The target is the immunity protein of the metallopeptidase 4 toxin from Enterobacteriaceae, or possibly one domain of it. Its binding site is a set of strands with a hydrophobic center, bordered by loops carrying polar and charged groups.

Target sequence: MIKHNKITIEMALDLARRELELREIPYIKNSLHANYSYKSISIGSKQGWLISAKLKVPETFEPDMIFIEISDPEGFINIPDVL

The binder is a 71-residue minibinder with two helices joined by a loop.

Starting sequence: MTEEDRRELENLNRIKRQYEDFFRTFLHFAAHPEDSTMTPADIAIFYRHIMESFRRIIEEMGKVLERIAAQ

Predicted complex (target, then binder):
Amino acid sequence: MIKHNKITIEMALDLARRELELREIPYIKNSLHANYSYKSISIGSKQGWLISAKLKVPETFEPDMIFIEISDPEGFINIPDVL
Amino acid sequence: MTEEDRRELENLNRIKRQYEDFFRTFLHFAAHPEDSTMTPADIAIFYRHIMESFRRIIEEMGKVLERIAAQ
């Protein structure tokens, strides 16, 4: 249980799934892994969620993972562009 | 250099900057494990994927530069 967050892990996972589906990024649904950051240097807020998902890509494809950042409590979502 | 070539390089540079931010973030968490819930195993896996992404971005930039030089 993450003790310092306003956005819960389940809310963060739901936000990440919705954003991946909105952007039509093919991902493996049960591959999401969530970590909480108490100090962020990439999304402009002090804390938030970093969620990884495996992409539905051929096994030789690199990269085969994507990251979703969600600021807490604001809920701003950042996903790096893919090649 | 064409306008299309310039836009492609600018786009690749923008993506590169995004991955630089992630790289910096993961280095920070490796040096300051108290600042996130990430385990060392998480950091190693994520760091490798970021480095692989950098390699591909640099390779794509190289292809554009080679195409420009062939003009």

The binder's helices cover target Leu50, Met65 and Phe67 and reach the target's tail, Pro80 to Leu83, while its loop runs alongside target Asn35 to Lys39. All structures and outcomes here are predictions, with no affinity measurements behind them. Substitutions are always in the binder, and each mutant is compared with the parent sequence, meaning the best design up to that point.

## Mutant 1: positions 46 and 52

Binder Phe46 rests on target Ser52, Met65 and Phe67, and binder Glu52 lies close to target Glu62. What do Phe46Met and Glu52Gln do in the second helix?

The pair is computed to be favorable and enters the parent sequence. Met46 touches target Leu50 and Phe67, and Gln52 meets target Glu62 and Pro63. A flexible methionine may fit the center better, and glutamine probably relieves repulsion between two acids, but their contributions cannot be separated here.

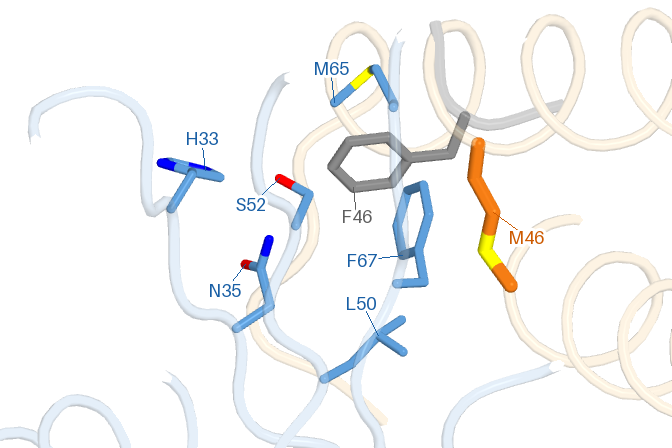
Phe46Met near target Leu50, Ser52, Met65 and Phe67, with the old side chain gray, the new one orange and target residues blue. Dashes in these pictures mark polar contacts in a single prediction; the discussion ignores those that don't recur across predictions.

## Mutant 2: position 56

Arg56, in the binder's second helix, lies against target Phe61, Pro63 and Leu83. How does Arg56Val fare?

Predicted affinity is lower, so arginine stays. Valine reaches only target Leu83, which suggests that arginine's length helps it span this part of the site.

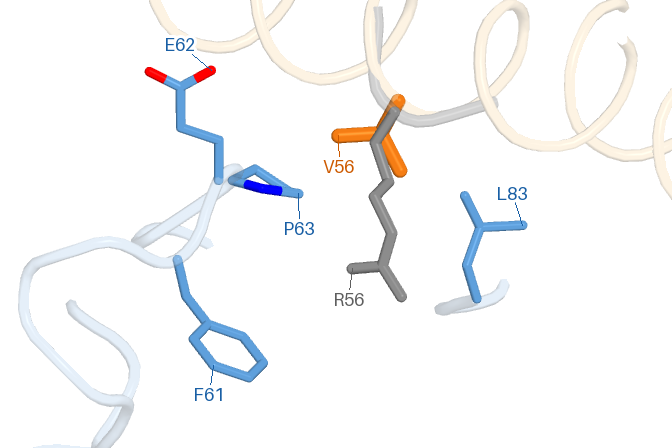
Arg56Val beside target Phe61, Glu62, Pro63 and Leu83.

## Mutant 3: position 35

In the binder's loop, Asp35 pairs its backbone with target Tyr38 and touches target Lys39. What follows from Asp35Ile?

The calculation strongly disfavors it and finds no reliable bound arrangement. A branched, nonpolar residue may disturb the loop's shape, and it also removes a negative charge beside the lysine.

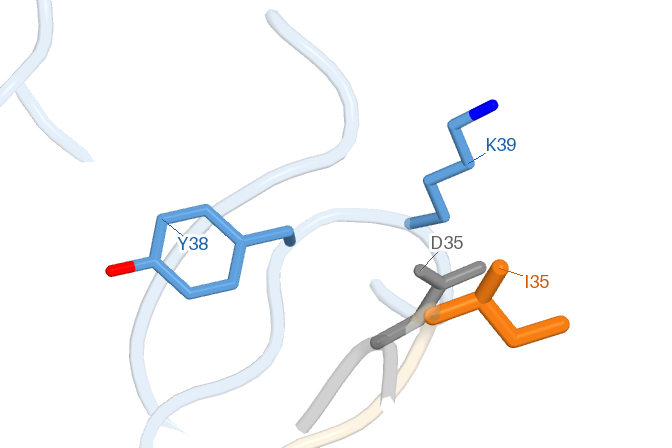
Asp35Ile beside target Tyr38 and Lys39.

## Mutant 4: positions 29 and 42

Phe29 in the binder's first helix touches target Ser37, while Asp42 in the second hydrogen-bonds to target His33 and Asn35. What happens with Phe29Tyr and Asp42Tyr?

The modelled interaction gets much weaker. Tyr29 adds hydrogen bonds to target Ser37 and the Ser40 backbone. Tyr42 bonds to target Ser52 but only leans on its former partners. Losing aspartate's bonds may outweigh the gains, though either substitution could be responsible.

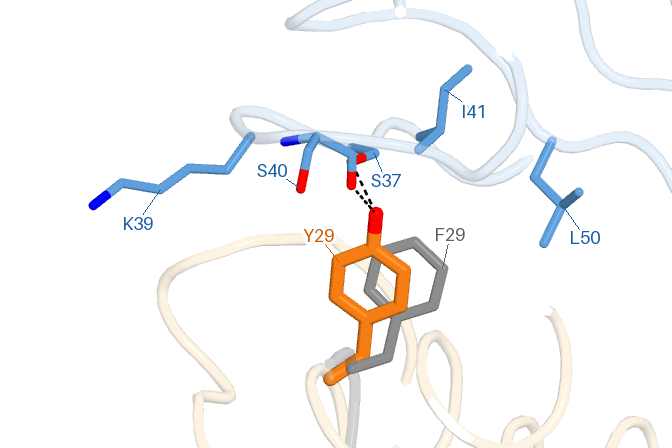
Phe29Tyr near target Ser37, Lys39 and Ser40.

## Mutant 5: positions 49 and 58

In the binder's second helix, His49 contacts target Pro63 and Phe67, whereas Ile58 has no consistent target contact. What is the effect of His49Thr with Ile58Phe?

Predicted affinity is higher, and both are carried forward. Thr49 sits on target Met65 and Phe67, and Phe58 also lacks a steady partner. Compact threonine may suit the central patch, or phenylalanine may help the binder's own packing.

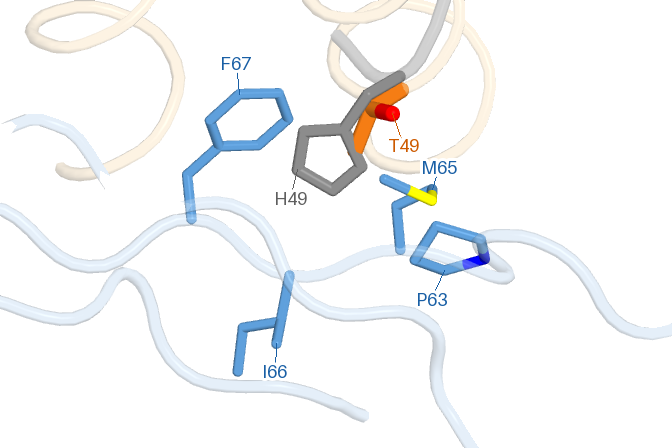
His49Thr near target Pro63, Met65 and Phe67.

## Mutant 6: positions 18 and 35

Gln18, in the binder's first helix, touches target Pro80 and Asp81 and hydrogen-bonds to the latter's backbone. Binder Asp35 adjoins target Tyr38 and Lys39. How do Gln18Tyr and Asp35Met perform?

They are computed to be highly unfavorable, and the binder cannot be placed with confidence. This echoes the earlier nonpolar replacement of Asp35, although a bulky ring at position 18 could also contribute.

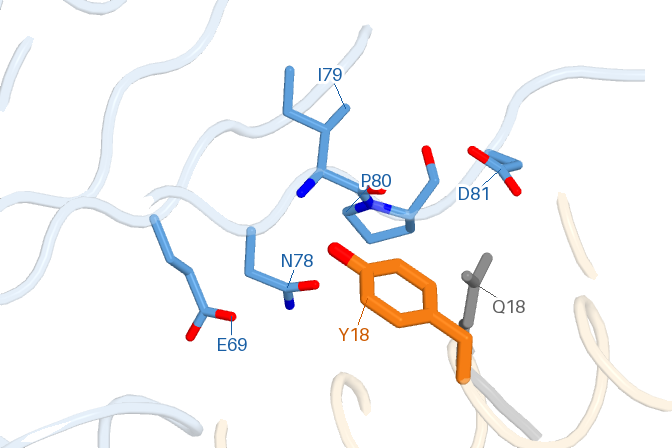
Gln18Tyr laid onto the parent sequence's pose, near target Ile79, Pro80 and Asp81.

## Mutant 7: positions 12 and 25

Along the binder's first helix, Leu12 grazes target Leu83, and Thr25 only brushes target Ser40 and Glu69. What do Leu12Phe and Thr25Gln bring?

Predicted affinity is about the same, and neither is kept. Phe12 settles against target Leu83, while Gln25 hydrogen-bonds to target Glu69 and the Ser40 backbone. Such bonds may gain little because they replace bonds to water.

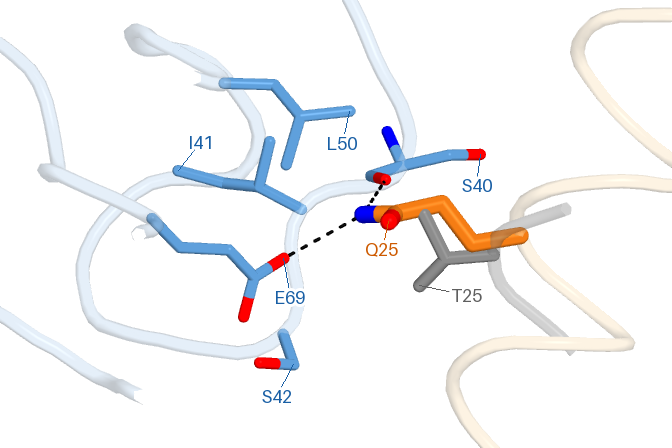
Thr25Gln near target Ser40, Ser42 and Glu69.

## Mutant 8: positions 45 and 46

Binder Ile45 touches target Met65, and neighboring Met46 covers target Leu50 and Phe67. How does the center respond to Ile45Trp and Met46Phe?

The modelled interaction gets weaker. Trp45 still touches target Met65, and Phe46 adds target Ser52 and Met65 to methionine's contacts. Adjacent large rings may crowd the surface. This agrees with the first mutant, though neither isolates position 46.

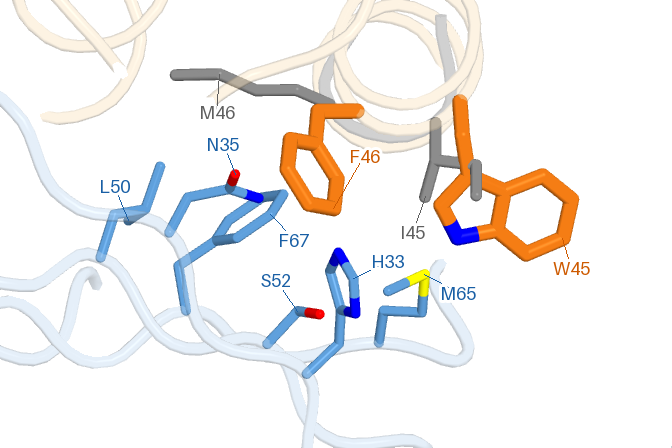
Met46Phe and Ile45Trp near target Leu50, Ser52, Met65 and Phe67.

## Mutant 9: positions 19 and 42

Binder Tyr19 lies on target Pro80 and bonds to the Asp81 backbone, while binder Asp42 bonds to target His33 and Asn35. What comes of Tyr19Arg with Asp42Gly?

Predicted affinity is far lower, with no dependable model of the complex. Glycine has no side chain for hydrogen bonding and tends to loosen helices, and arginine lacks tyrosine's ring for packing on proline. Either loss could explain the result.

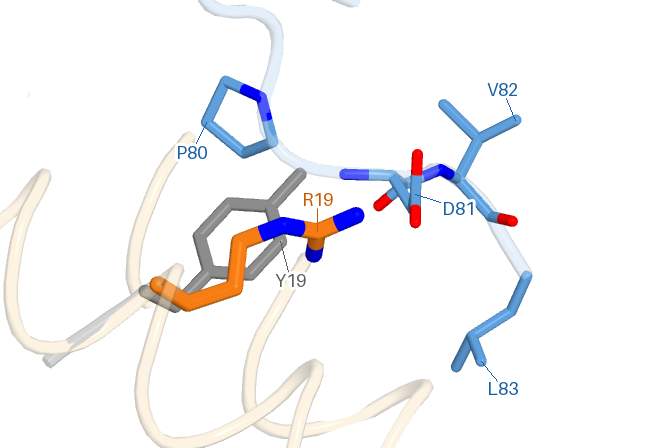
Tyr19Arg laid onto the parent sequence's pose, near target Pro80 to Leu83.

## Mutant 10: position 36

Ser36 in the binder's loop sits against target Ser37. What does Ser36Phe do?

It is strongly disfavored by the calculation. Phe36 keeps the same partner, and distant binder Tyr19 loses its bond to the target Asp81 backbone. These contacts do not readily explain so large an effect, but the loop may accommodate a ring poorly.

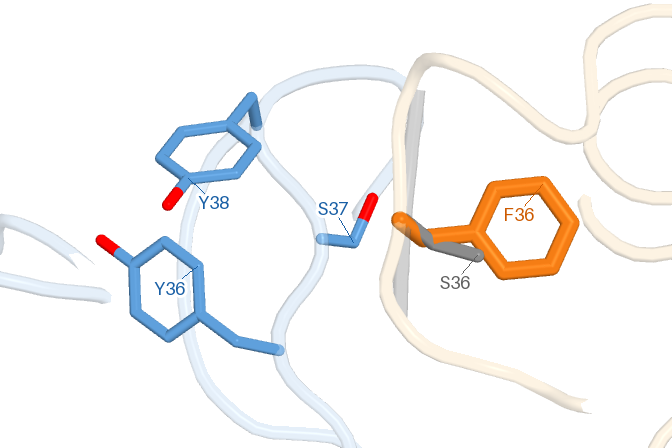
Ser36Phe beside target Tyr36, Ser37 and Tyr38.

## Mutant 11: position 37

Binder Thr37, also in the loop, hydrogen-bonds to target Asn35 and the Tyr36 backbone, and rests against that tyrosine. How does Thr37Asp compare?

It is computed to be unfavorable. Asp37 retains the bonds and adds contact with target Asn35, but stops packing against Tyr36. Several first-helix contacts also disappear, so the cost may come from a shift in how the binder sits.

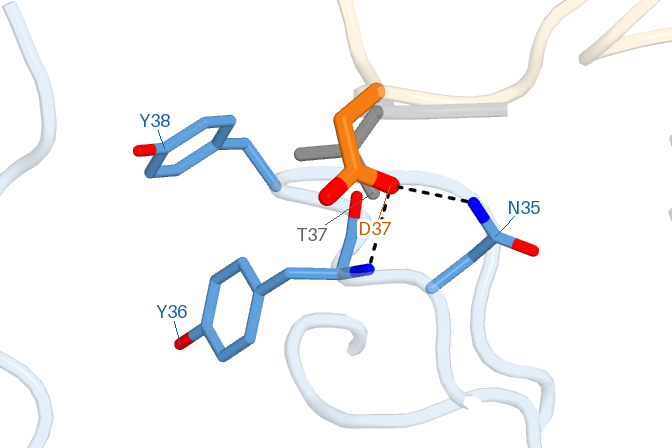
Thr37Asp beside target Asn35, Tyr36 and Tyr38.

## Mutant 12: positions 18 and 60

Binder Gln18 touches target Pro80 and Asp81 and bonds to the Asp81 backbone. Glu60, in the second helix, hardly reaches target Leu83. What results from Gln18Ile and Glu60Leu?

The modelled interaction becomes far weaker. Ile18 retains only target Pro80, and Leu60 remains marginal. Isoleucine's side chain cannot hydrogen-bond, making position 18 the likelier cause, though it is not tested alone.

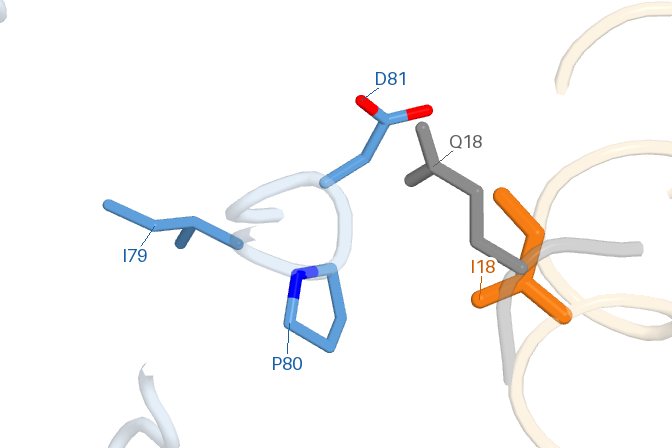
Gln18Ile beside target Ile79, Pro80 and Asp81.

## Mutant 13: position 43

Ile43, in the binder's second helix, makes no lasting contact with the target. What is the effect of Ile43Leu?

The calculation favors it, and it joins the parent sequence. Leu43 also stays off the target, while binder Tyr19 gains a hydrogen bond to the target Pro80 backbone. The benefit is presumably indirect, perhaps through internal packing or leucine's greater preference for helices.

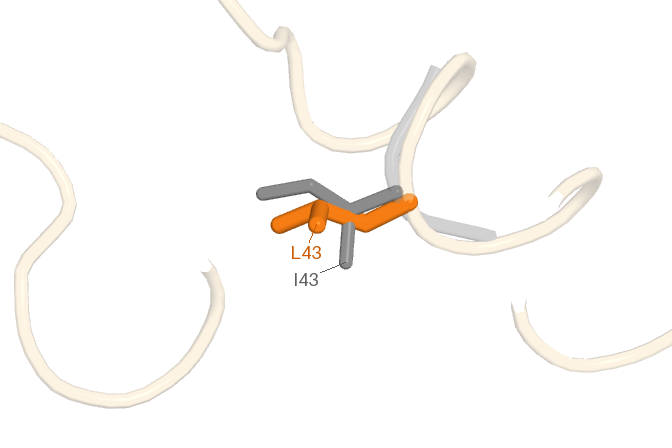
Ile43Leu, with no target residue close enough to draw.

## Mutant 14: position 36

Binder Ser36 still touches target Ser37. How does the loop take Ser36Ile?

The calculation shows essentially no change, and serine stays. Ile36 contacts target Asn35 as well as Ser37. The earlier penalty for phenylalanine therefore probably reflects its size or shape more than its hydrophobicity.

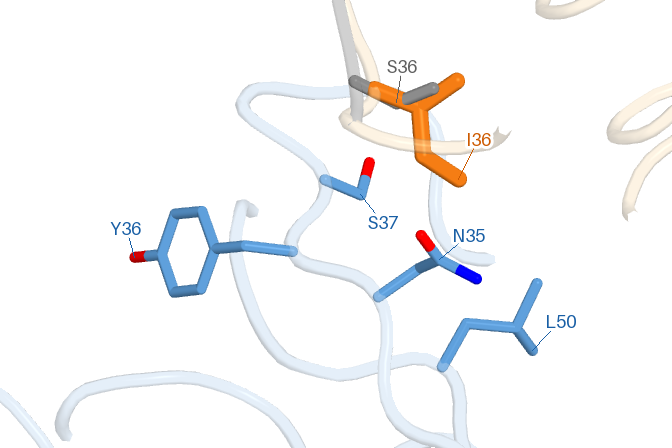
Ser36Ile near target Asn35, Tyr36 and Ser37.

## Mutant 15: positions 38 and 42

Met38 in the binder's loop touches target Asn35 and Leu50, and its backbone bonds to Asn35. Binder Asp42 bonds to target His33 and Asn35. What happens with Met38Glu and Asp42His?

Predicted affinity is lower. Glu38 bonds to target Asn35 but leaves Leu50. His42 bonds to target Asn35 and Ser52 while merely touching His33. The lost hydrophobic contact, the lost bond to His33 or both may be responsible.

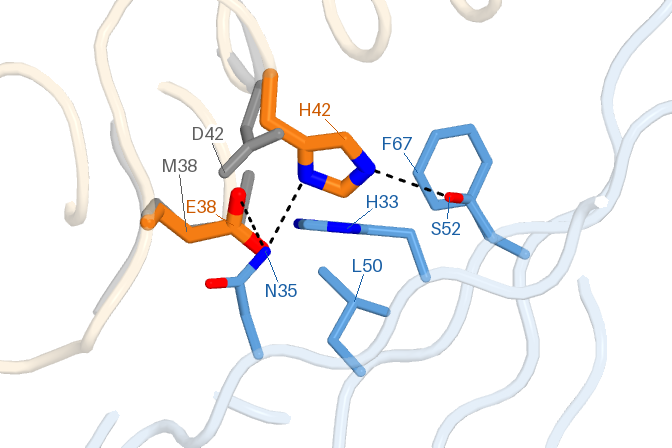
Asp42His and Met38Glu near target His33, Asn35, Leu50 and Ser52.

## Mutant 16: positions 52 and 57

On the binder's second helix, Gln52 meets target Glu62 and Pro63, and Ile57 rests on target Leu83. How do Gln52Phe and Ile57Arg fare?

The pair is computed to be very unfavorable. Phe52 keeps glutamine's partners, but Arg57 leaves target Leu83 for a salt bridge with Asp81. Binder Arg14 and Gln18 lose their bonds to that aspartate, and binder Leu12 loses target Leu83. The new arginine may be displacing an established network.

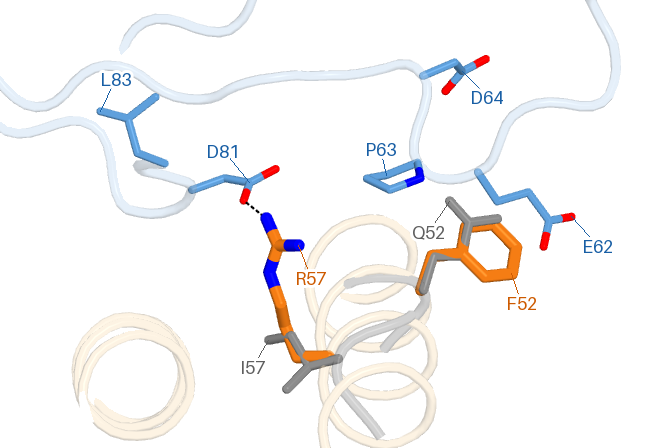
Gln52Phe and Ile57Arg near target Glu62, Pro63, Asp81 and Leu83.

## Mutant 17: position 49

Binder Thr49 sits on target Met65 and Phe67. What does Thr49Phe do there?

The modelled interaction weakens. Phe49 additionally reaches target Pro63 and Ile66, but the first helix gives up contacts with target Pro80 and Leu83. The large ring may gain local contact at the expense of the overall fit.

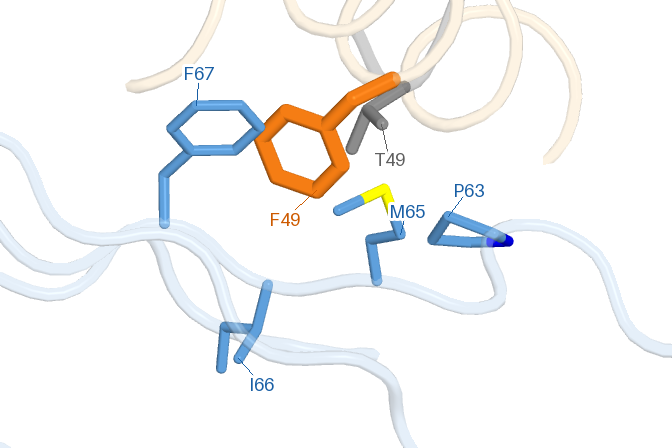
Thr49Phe beside target Pro63, Met65, Ile66 and Phe67.

## Mutant 18: positions 37 and 49

Binder Thr37 bonds to target Asn35 and the Tyr36 backbone, and binder Thr49 touches target Met65 and Phe67. What do Thr37Asp and Thr49His do together?

Predicted affinity hardly moves, and both threonines stay. Asp37 preserves the loop's bonding partners, and His49 adds target Pro63. Since Thr37Asp alone is disfavored in an earlier parent sequence, its effect seems to depend on context. The result also cautions against crediting His49Thr alone for the fifth mutant.

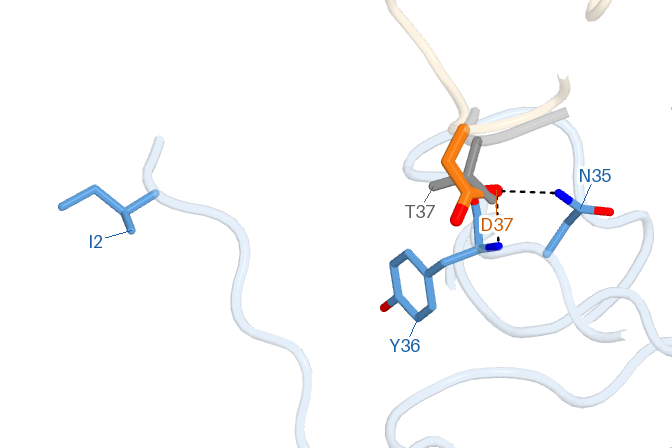
Thr37Asp near target Ile2, Asn35 and Tyr36.

## Mutant 19: positions 12 and 52

Binder Leu12 contacts target Leu83, and binder Gln52 contacts target Glu62 and Pro63. What follows from Leu12Phe with Gln52Phe?

The pair is computed to be about neutral and is not kept. Both rings retain the old partners, suggesting tolerant positions. This points to Ile57Arg as the likelier source of the sixteenth mutant's penalty.

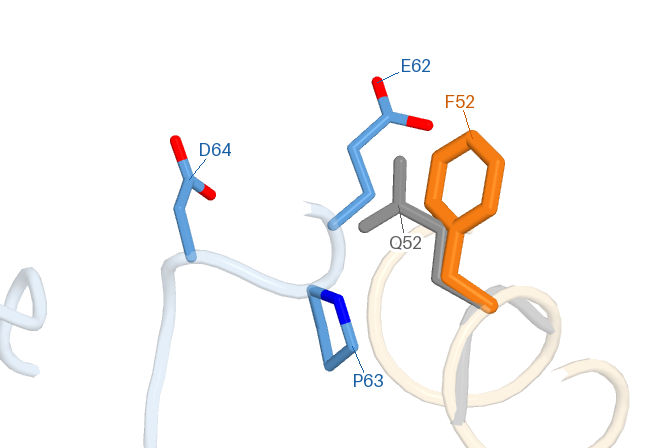
Gln52Phe beside target Glu62, Pro63 and Asp64.

## What this target wants from a binder

The best design is mutant 13, which carries Ile43Leu, Phe46Met, His49Thr, Glu52Gln and Ile58Phe. Its predicted affinity is far higher than that of the starting sequence, and its interface is modelled with confidence.

Final sequence: MTEEDRRELENLNRIKRQYEDFFRTFLHFAAHPEDSTMTPADLAIMYRTIMQSFRRIFEEMGKVLERIAAQ

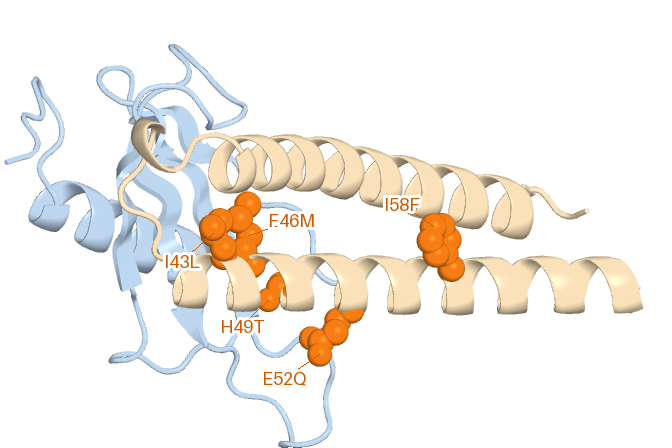
The final complex, with the target pale blue, the binder pale orange and side chains that differ from the start as orange spheres.

Over target Leu50, Met65 and Phe67, the predictions favor hydrophobic coverage without excess bulk, supplied by binder Phe22, Met38, Ile45, Met46 and Thr49. Phenylalanine at 49, or large rings at 45 and 46 together, is disfavored despite touching more of the target.

Around that center, they favor specific polar partners: binder Asp42 for target His33 and Asn35, and a loop whose Asp35 and Thr37 pair with the target's backbone. At the target's tail, the favored arrangement has binder Arg14, Gln18 and Tyr19 around Pro80 and Asp81, with long Arg56 and nonpolar Ile57 on Leu83. A neutral residue at binder position 52 appears to suit target Glu62, and leucine at 43 is favored without direct contact.

The predictions argue against nonpolar residues at binder position 35, phenylalanine at 36, valine at 56 and probably arginine at 57. Every mutant replacing Gln18 or Asp42 is also disfavored, though each carries a second substitution. Overall, the calculations favor preserving the existing hydrogen-bond network over adding contacts that disturb it.